# Single replacements in a minibinder against an Alteromonadaceae peptidylprolyl isomerase

The starting design was a 74-residue minibinder with four helices and a long loop after the first, set against a peptidylprolyl isomerase from Alteromonadaceae. All structures and outcomes described here came from computational prediction, and none was measured in the laboratory.

Target sequence: MRIISGFLFSLLSASLLLTPQFANAEPVAEQQAEKNVLAIVLKTRVTRADVMPSEKERKEIKAQAKESYGEMLNYLIRVNASNRIYELVLNDYAAQKGITLNQALVSKFTEKFGDQFSGEGASKSIEEVAAKQVMQYQAEKAMFKEFGGRVIFRQSNPQMPIDAYKALLSGYRESGQLQIVDKDLEDAFWSVFTPPFQYEIAPENIDFSQPWWI

Starting binder sequence: EMTFKEFLKKLLENPANHLALPFFPSGPILSEEYQLELADRYIKPQKGLEEAYEELKKEIKAFYKNGFYKIFKF

This is the structural model for those sequences.
């Protein structure tokens, strides 16, 4: 076991040319991190291709961002990857809590916003958007009840339970169910949950008894 | 007046910047007026928070004034 000089011989074998299963190479995770896999969540691989903005979206980004296009595109790729991670973890969490879609809330969302998603030019269905928004609310309510912490205001999520998300996501990481393999994504992803927070909601104003859109 | 480059720099410097995360799932398009109403609901002007409230309103208004909703329409 200790005498490993034979180990060096294997490097020089003619197998350099062959069906190269030769792999004193780096672990599989490192090889995949160098290709296009950004994260592995549960059993799902999140790839750069999965989260790349569409050709239409890239044209809009370039028109707006001009010389900052490359930076903006890379930022949006990280945002899209982060959002995919949140979706996968949040859906698994909701399933483990036995949370099922509240149809009364779906109806209220549809009543308020349905006009935006009607017509032939609509890019997203009201059914898909409403279901995801209601599940997000139900899961965030449960998450805040379980983990507590600070809640912040975001334009896309006026009551974002930021500390509860960090606690939830950290648990998934520690159990091996969340693995961010792209280093730039990992740094950006976790930085979101690092205080100080600009727009913290005072505890007395936190209200998960109903969604922000009611 | 905020250029897109200045906006992007601000986004990259603030890890919890609400404008930088069109948070999943995709949501409805919200008007500037509704965003300001939501800010009033949850942040509310109160002692010790006046600067944060005014800064949030300025940021919401700049988002719409500069057309950034054209990129962040998830």
């Amino acid at each position: 076991m200790r005498i490993i000089s034979g180990f060096l011989f294997s490097l020089l074998s003619a197998s350099l040319l062959l069906t190269p299963q030769f792999a004193n190479a780096e672990p599989v995770a490192e090889q995949q991190a160098e290709k296009n896999v950004l994260a592995i969540v549960l059993k799902t691989r999140v790839t750069r291709a999965d989260v790349m903005p569409s050709e239409k979206e890239r044209k809009e980004i370039k028109a707006q961002a001009k010389e900052s296009y490359g930076e903006m595109l890379n930022y949006l790729i990280r945002v899209n990857a982060s959002n995919r991670i949140y979706e996968l973890v949040l859906n698994d969490y909701a399933a483990q809590k036995g949370i099922t879609l509240n149809q009364a809330l779906v109806s209220k969302f549809t009543e308020k916003f349905g006009d935006q998603f009607s017509g032939e030019g609509a890019s997203k269905s009201i059914e898909e958007v409403a279901a995801k928004q209601v599940m997000q609310y139900q899961a965030e309510k449960a998450m805040f009840k379980e983990f507590g912490g600070r809640v912040i205001f975001r334009q896309s999520n006026p009551q974002m339970p930021i500390d509860a998300y960090k606690a939830l996501l950290s648990g998934y990481r520690e159990s091996g169910q969340l693995q961010i393999v792209d280093k730039d994504l990992e740094d950006a992803f976790w930085s979101v949950f690092t205080p100080p927070f600009q727009y913290e909601i005072a505890p007395e104003n936190i209200d998960f008894s109903q969604p922000w859109w009611i | 007046e905020m250029t897109f480059k200045e906006f992007l720099k601000k986004l990259l410097e603030n890890p919890a910047n609400h404008l930088a995360l069109p948070f999943f799932p995709s949501g409805p398009i919200l008007s500037e007026e509704y965003q300001l109403e939501l800010a009033d609901r949850y942040i509310k002007p109160q002692k010790g928070l006046e600067e944060a409230y005014e800064e949030l309103k300025k940021e919401i208004k700049a988002f719409y004034k500069n057309g950034f909703y054209k990129i962040f329409k998830f």

The binder's helices 1 and 4 lay against a helical stretch of the target that included Q64, M72 and Y75. Its long loop ran past target N83, Y86 and Q133, while helices 2 and 3 covered target F153, Y199 and W212 between them. Each mutant was compared with the parent sequence, meaning the best design at that point.

## L11V

L11V left predicted affinity essentially unchanged, and the starting design remained the parent sequence. In binder helix 1, valine rested against target Y75 as leucine had, and binder L8 also reached that ring. The shorter hydrophobic side chain appeared sufficient.

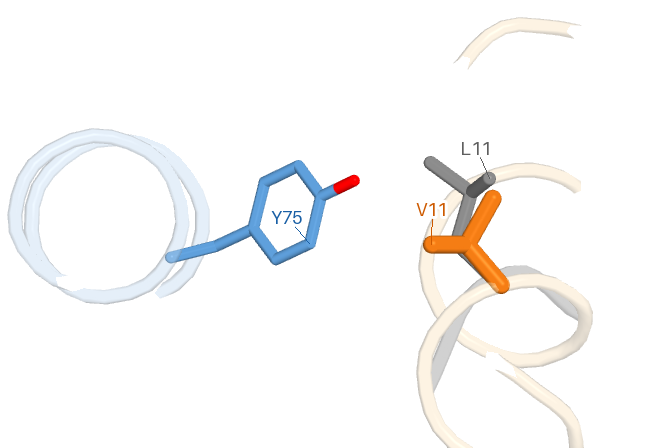
L11V beside target Y75, with the old side chain in gray, the new one in orange and target residues in blue. Each close-up shows one of several predicted models, with close polar atoms joined by dashes; only those that persist from model to model count as bonds in the text.

## N17S

Predicted affinity rose with N17S, and this mutant became the parent sequence. The asparagine, in the binder's long loop, had made no lasting contact, whereas S17 formed a backbone hydrogen bond with target R154. Nearby, binder P15 met target V192, and binder H18 gained contact with target F153 and a backbone-to-backbone bond with Q155. Binder L21 lost its bond to target S156, and binder L38 left target F153. The smaller serine may have let the loop settle along the target's backbone.

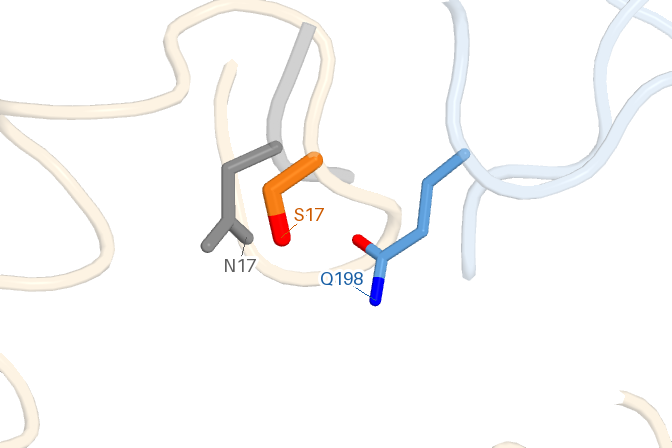
N17S, shown with target Q198.

## F74L

With F74L, predicted affinity stayed about level. The binder's last residue had no persistent partner as phenylalanine, but as leucine it lay against target E57 and K124. These charged residues probably offered little hydrophobic surface to bury, and the replacement was not kept.

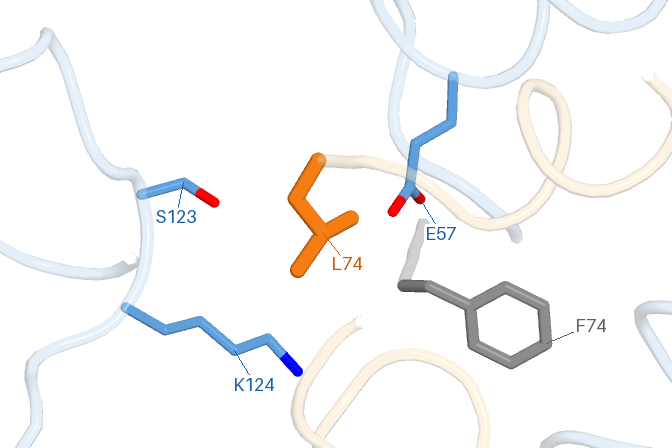
F74L with target E57, S123 and K124, the old binder laid onto the new pose.

## H18A

H18A made no appreciable difference to predicted affinity and was set aside. The loop histidine had touched target F153, Q155 and Y199 and hydrogen-bonded to Q155. Alanine gave up F153 but retained the Y199 contact and backbone bonding to Q155, while binder L38 and Y42 moved against F153. The backbone therefore seemed to matter more here than the imidazole ring.

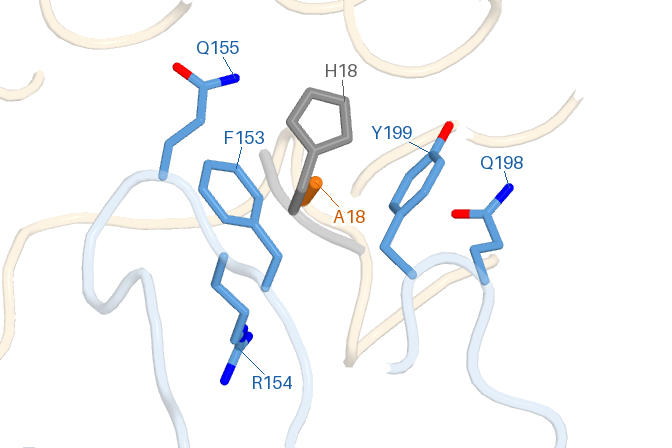
H18A among target F153, R154, Q155, Q198 and Y199.

## F4V

Predicted affinity held steady with F4V, so the parent sequence stood. Near the start of binder helix 1, phenylalanine had spanned target Q64, A65, S68 and M72, of which valine reached only A65. The ring's broad footprint apparently contributed little.

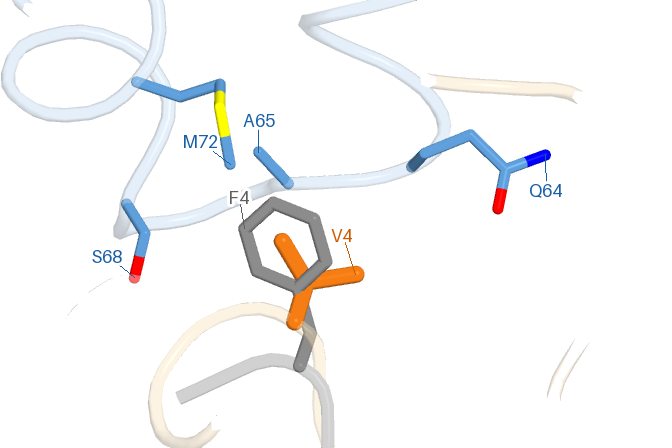
F4V with target Q64, A65, S68 and M72.

## F4T

F4T likewise gave a predicted affinity close to that of the parent sequence and was not adopted. Threonine kept the contact with target A65, and its hydroxyl bonded to the backbone of Q64. Together with the valine mutant, this suggested that the position needed neither bulk nor a wholly nonpolar side chain.

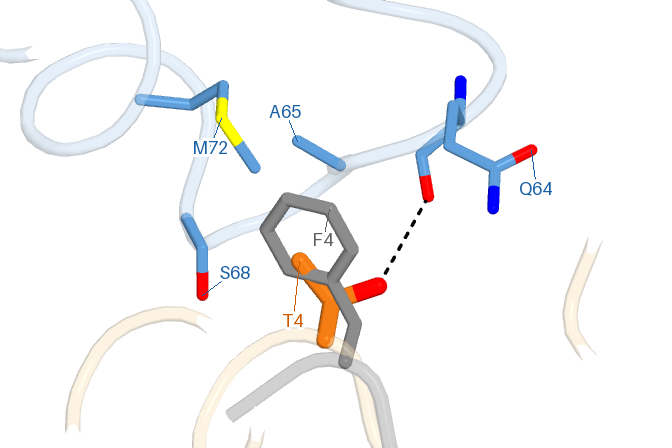
F4T with target Q64, A65, S68 and M72.

## A39S

The A39S mutant matched the parent sequence in predicted affinity and did not displace it. In binder helix 2, both alanine and serine sat against target F153. Serine is only slightly larger, which may explain why the aromatic neighbour accommodated it. The bond between binder S17 and target R154 disappeared without evident cost.

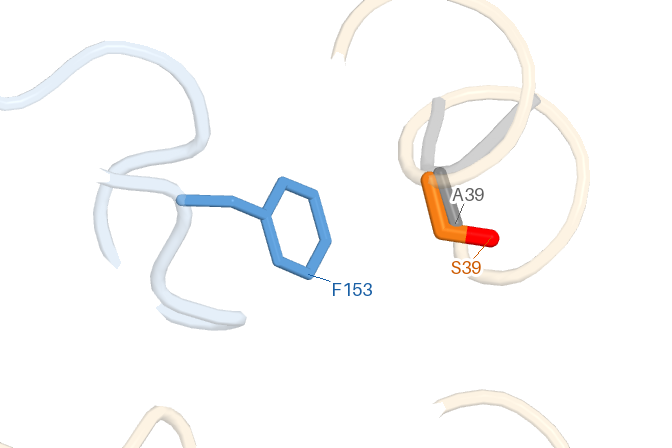
A39S next to target F153.

## P22E

After P22E, predicted affinity was much the same, and proline was retained. This loop residue had only grazed target N83 and S156, whereas glutamate contacted Y86 and formed a salt bridge with R154. Elsewhere, the bonds from binder N14 to target Q198 and from binder S17 to target R154 were lost. These losses, or the removal of proline's rigidity, may have offset the charge pairing.

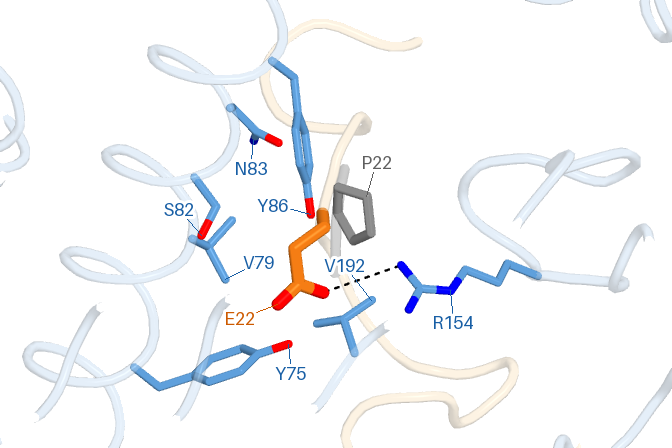
P22E with target residues including V79, N83, Y86 and R154.

## Y69D

Y69D produced no clear shift in predicted affinity and was dropped. Neither tyrosine nor aspartate engaged the target consistently from this site in binder helix 4, which plausibly explained the tolerance of a new charge. The bond from binder S17 to target R154 was again absent, suggesting that it alone did not account for the benefit of N17S.

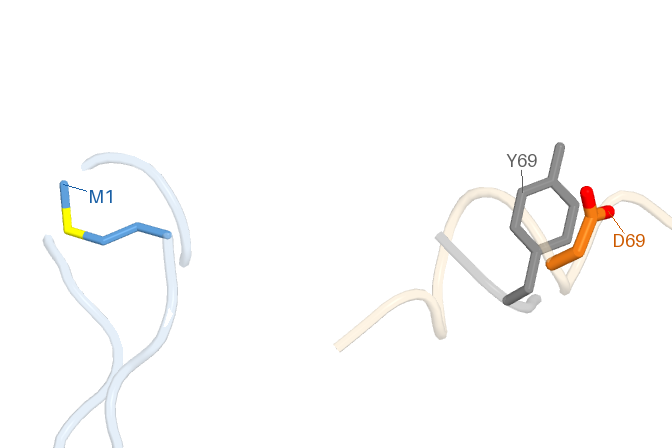
Y69D, shown with target M1.

## F23T

Predicted affinity was comparable with F23T, and the parent sequence was unchanged. Phenylalanine and threonine both made a backbone hydrogen bond from the binder's loop to target N83. Such a bond needs no aromatic ring, which was probably why a small polar residue could serve.

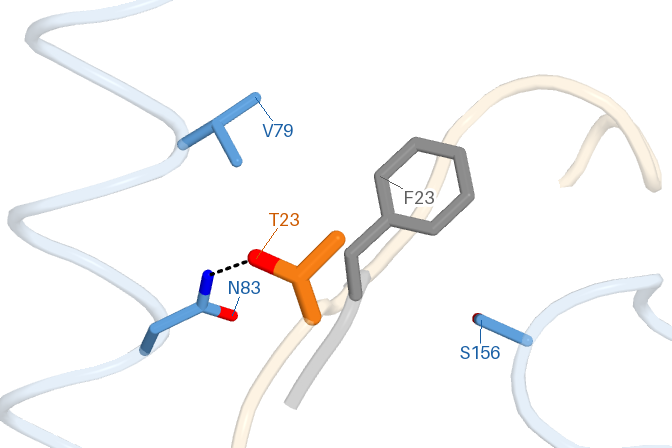
F23T with target V79, N83 and S156.

## F68Q

Predicted affinity fell with F68Q, and the replacement was discarded. The phenylalanine in binder helix 4 had only brushed target Q64, and glutamine made no stable contact, so the direct contacts hardly explained the decrease. Farther away, binder N14 lost its bond to target Q198, and binder H18 lost its backbone-to-backbone bond with target Q155. The hydrophobic ring may have supported the binder's own fold and thereby positioned the loop.

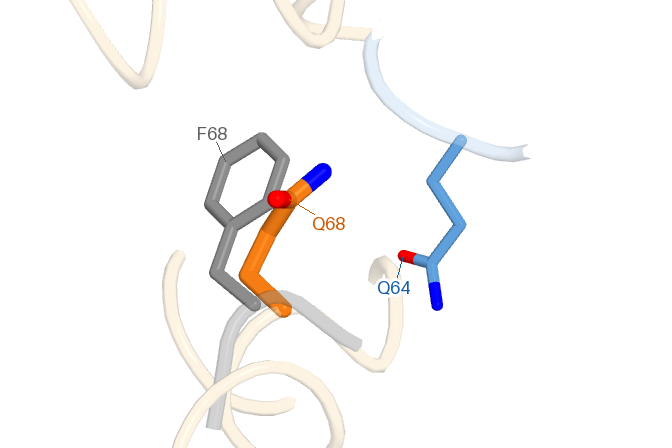
F68Q near target Q64.

## K73F

For K73F, predicted affinity neither rose nor fell appreciably, and lysine stayed. Close to the binder's C terminus, it had made marginal contact with target E57. Phenylalanine found no regular partner, although binder F74 came against target E60. The positive charge seemed dispensable despite the acidic residues nearby.

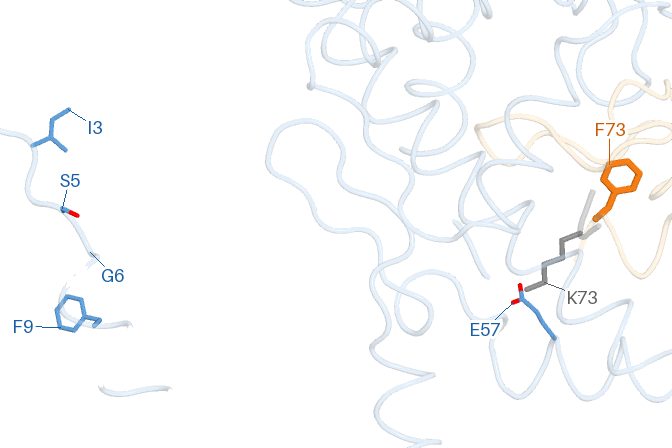
K73F with target I3, S5, G6, F9 and E57.

## L38F

L38F yielded a similar predicted affinity and was not carried forward. Leucine in binder helix 2 had rested on target P158 and W212, and phenylalanine extended this contact to W213. Meanwhile, binder H18 lost its contact with target F153, and binder Y34 lost its bond to target K112. The hydrophobic patch accepted the larger ring, but the accompanying rearrangements may have cancelled any benefit.

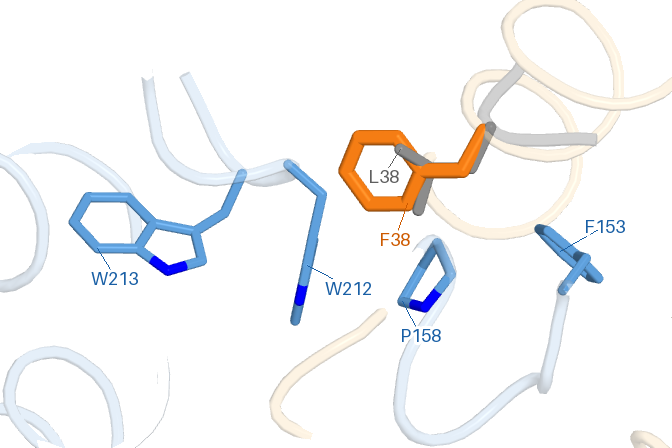
L38F with target F153, P158, W212 and W213.

## S26V

Predicted affinity remained about the same with S26V, leaving the parent sequence in place. Valine preserved the loop's backbone hydrogen bond to target Q133 and added contact with target K124. With the backbone interaction intact, the serine hydroxyl appeared unnecessary.

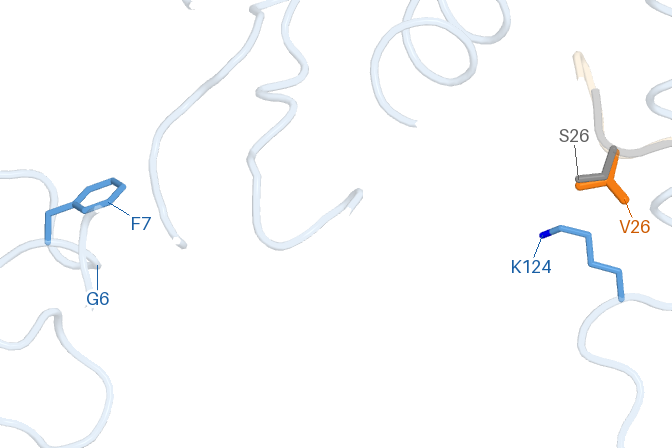
S26V with target G6, F7 and K124.

## L21G

L21G increased predicted affinity, and the mutant became the new parent sequence. The loop leucine had leaned on target V79 and made a backbone hydrogen bond with R154. Glycine gave up both and bonded through its backbone to target S156, while binder H18 gained contact with target R154. Glycine can adopt backbone angles that leucine disfavors, and this freedom may have improved the loop's fit enough to outweigh the lost hydrophobic contact.

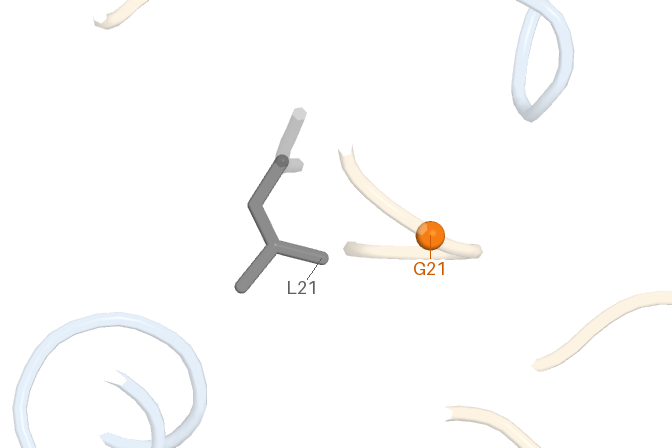
L21G, with the old binder laid onto the new pose and no target residue close enough to be drawn.

## Final design and interface preferences

The best design was N17S/L21G. Its predicted affinity was far higher than that of the starting design, and its interface was modelled with confidence.

Final binder sequence: EMTFKEFLKKLLENPASHLAGPFFPSGPILSEEYQLELADRYIKPQKGLEEAYEELKKEIKAFYKNGFYKIFKF

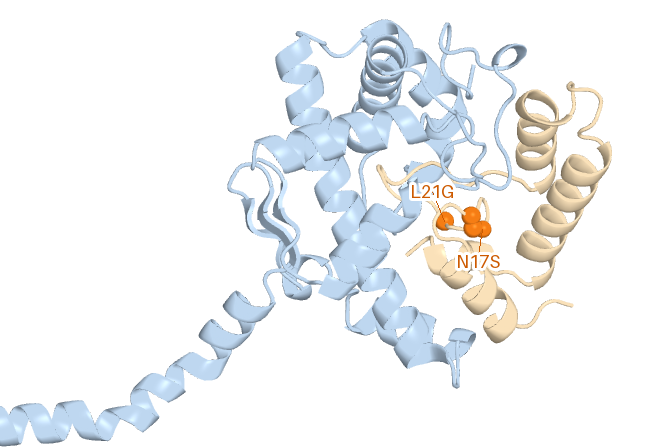
The whole final complex, with the target in pale blue, the binder in pale orange and the side chains that differ from the start as orange spheres.

The predictions favored a loop able to form backbone hydrogen bonds with target R154, Q155 and S156, with small residues at binder positions 17 and 21. Further backbone bonds joined binder residues 23 to 26 to target N83, Q133 and Q136.

Hydrophobic side chains carried much of the remaining modelled interface. Binder F24 lay against target Y86 and L90, binder L30 and Y34 against target F113 and W212, binder Y42 against target P158 and I201, and binder I43 and L56 against target F153 and Y199. These positions were not varied, so their need for aromatic or aliphatic groups was inferred from contacts alone.

Binder positions 4, 11, 18, 23 and 39 tolerated small side chains, and extra contacts at 22, 26, 38 and 74 brought no predicted gain. The predictions favored keeping phenylalanine at binder position 68 and avoiding a polar residue such as glutamine there, even though that site had almost no contact with the target.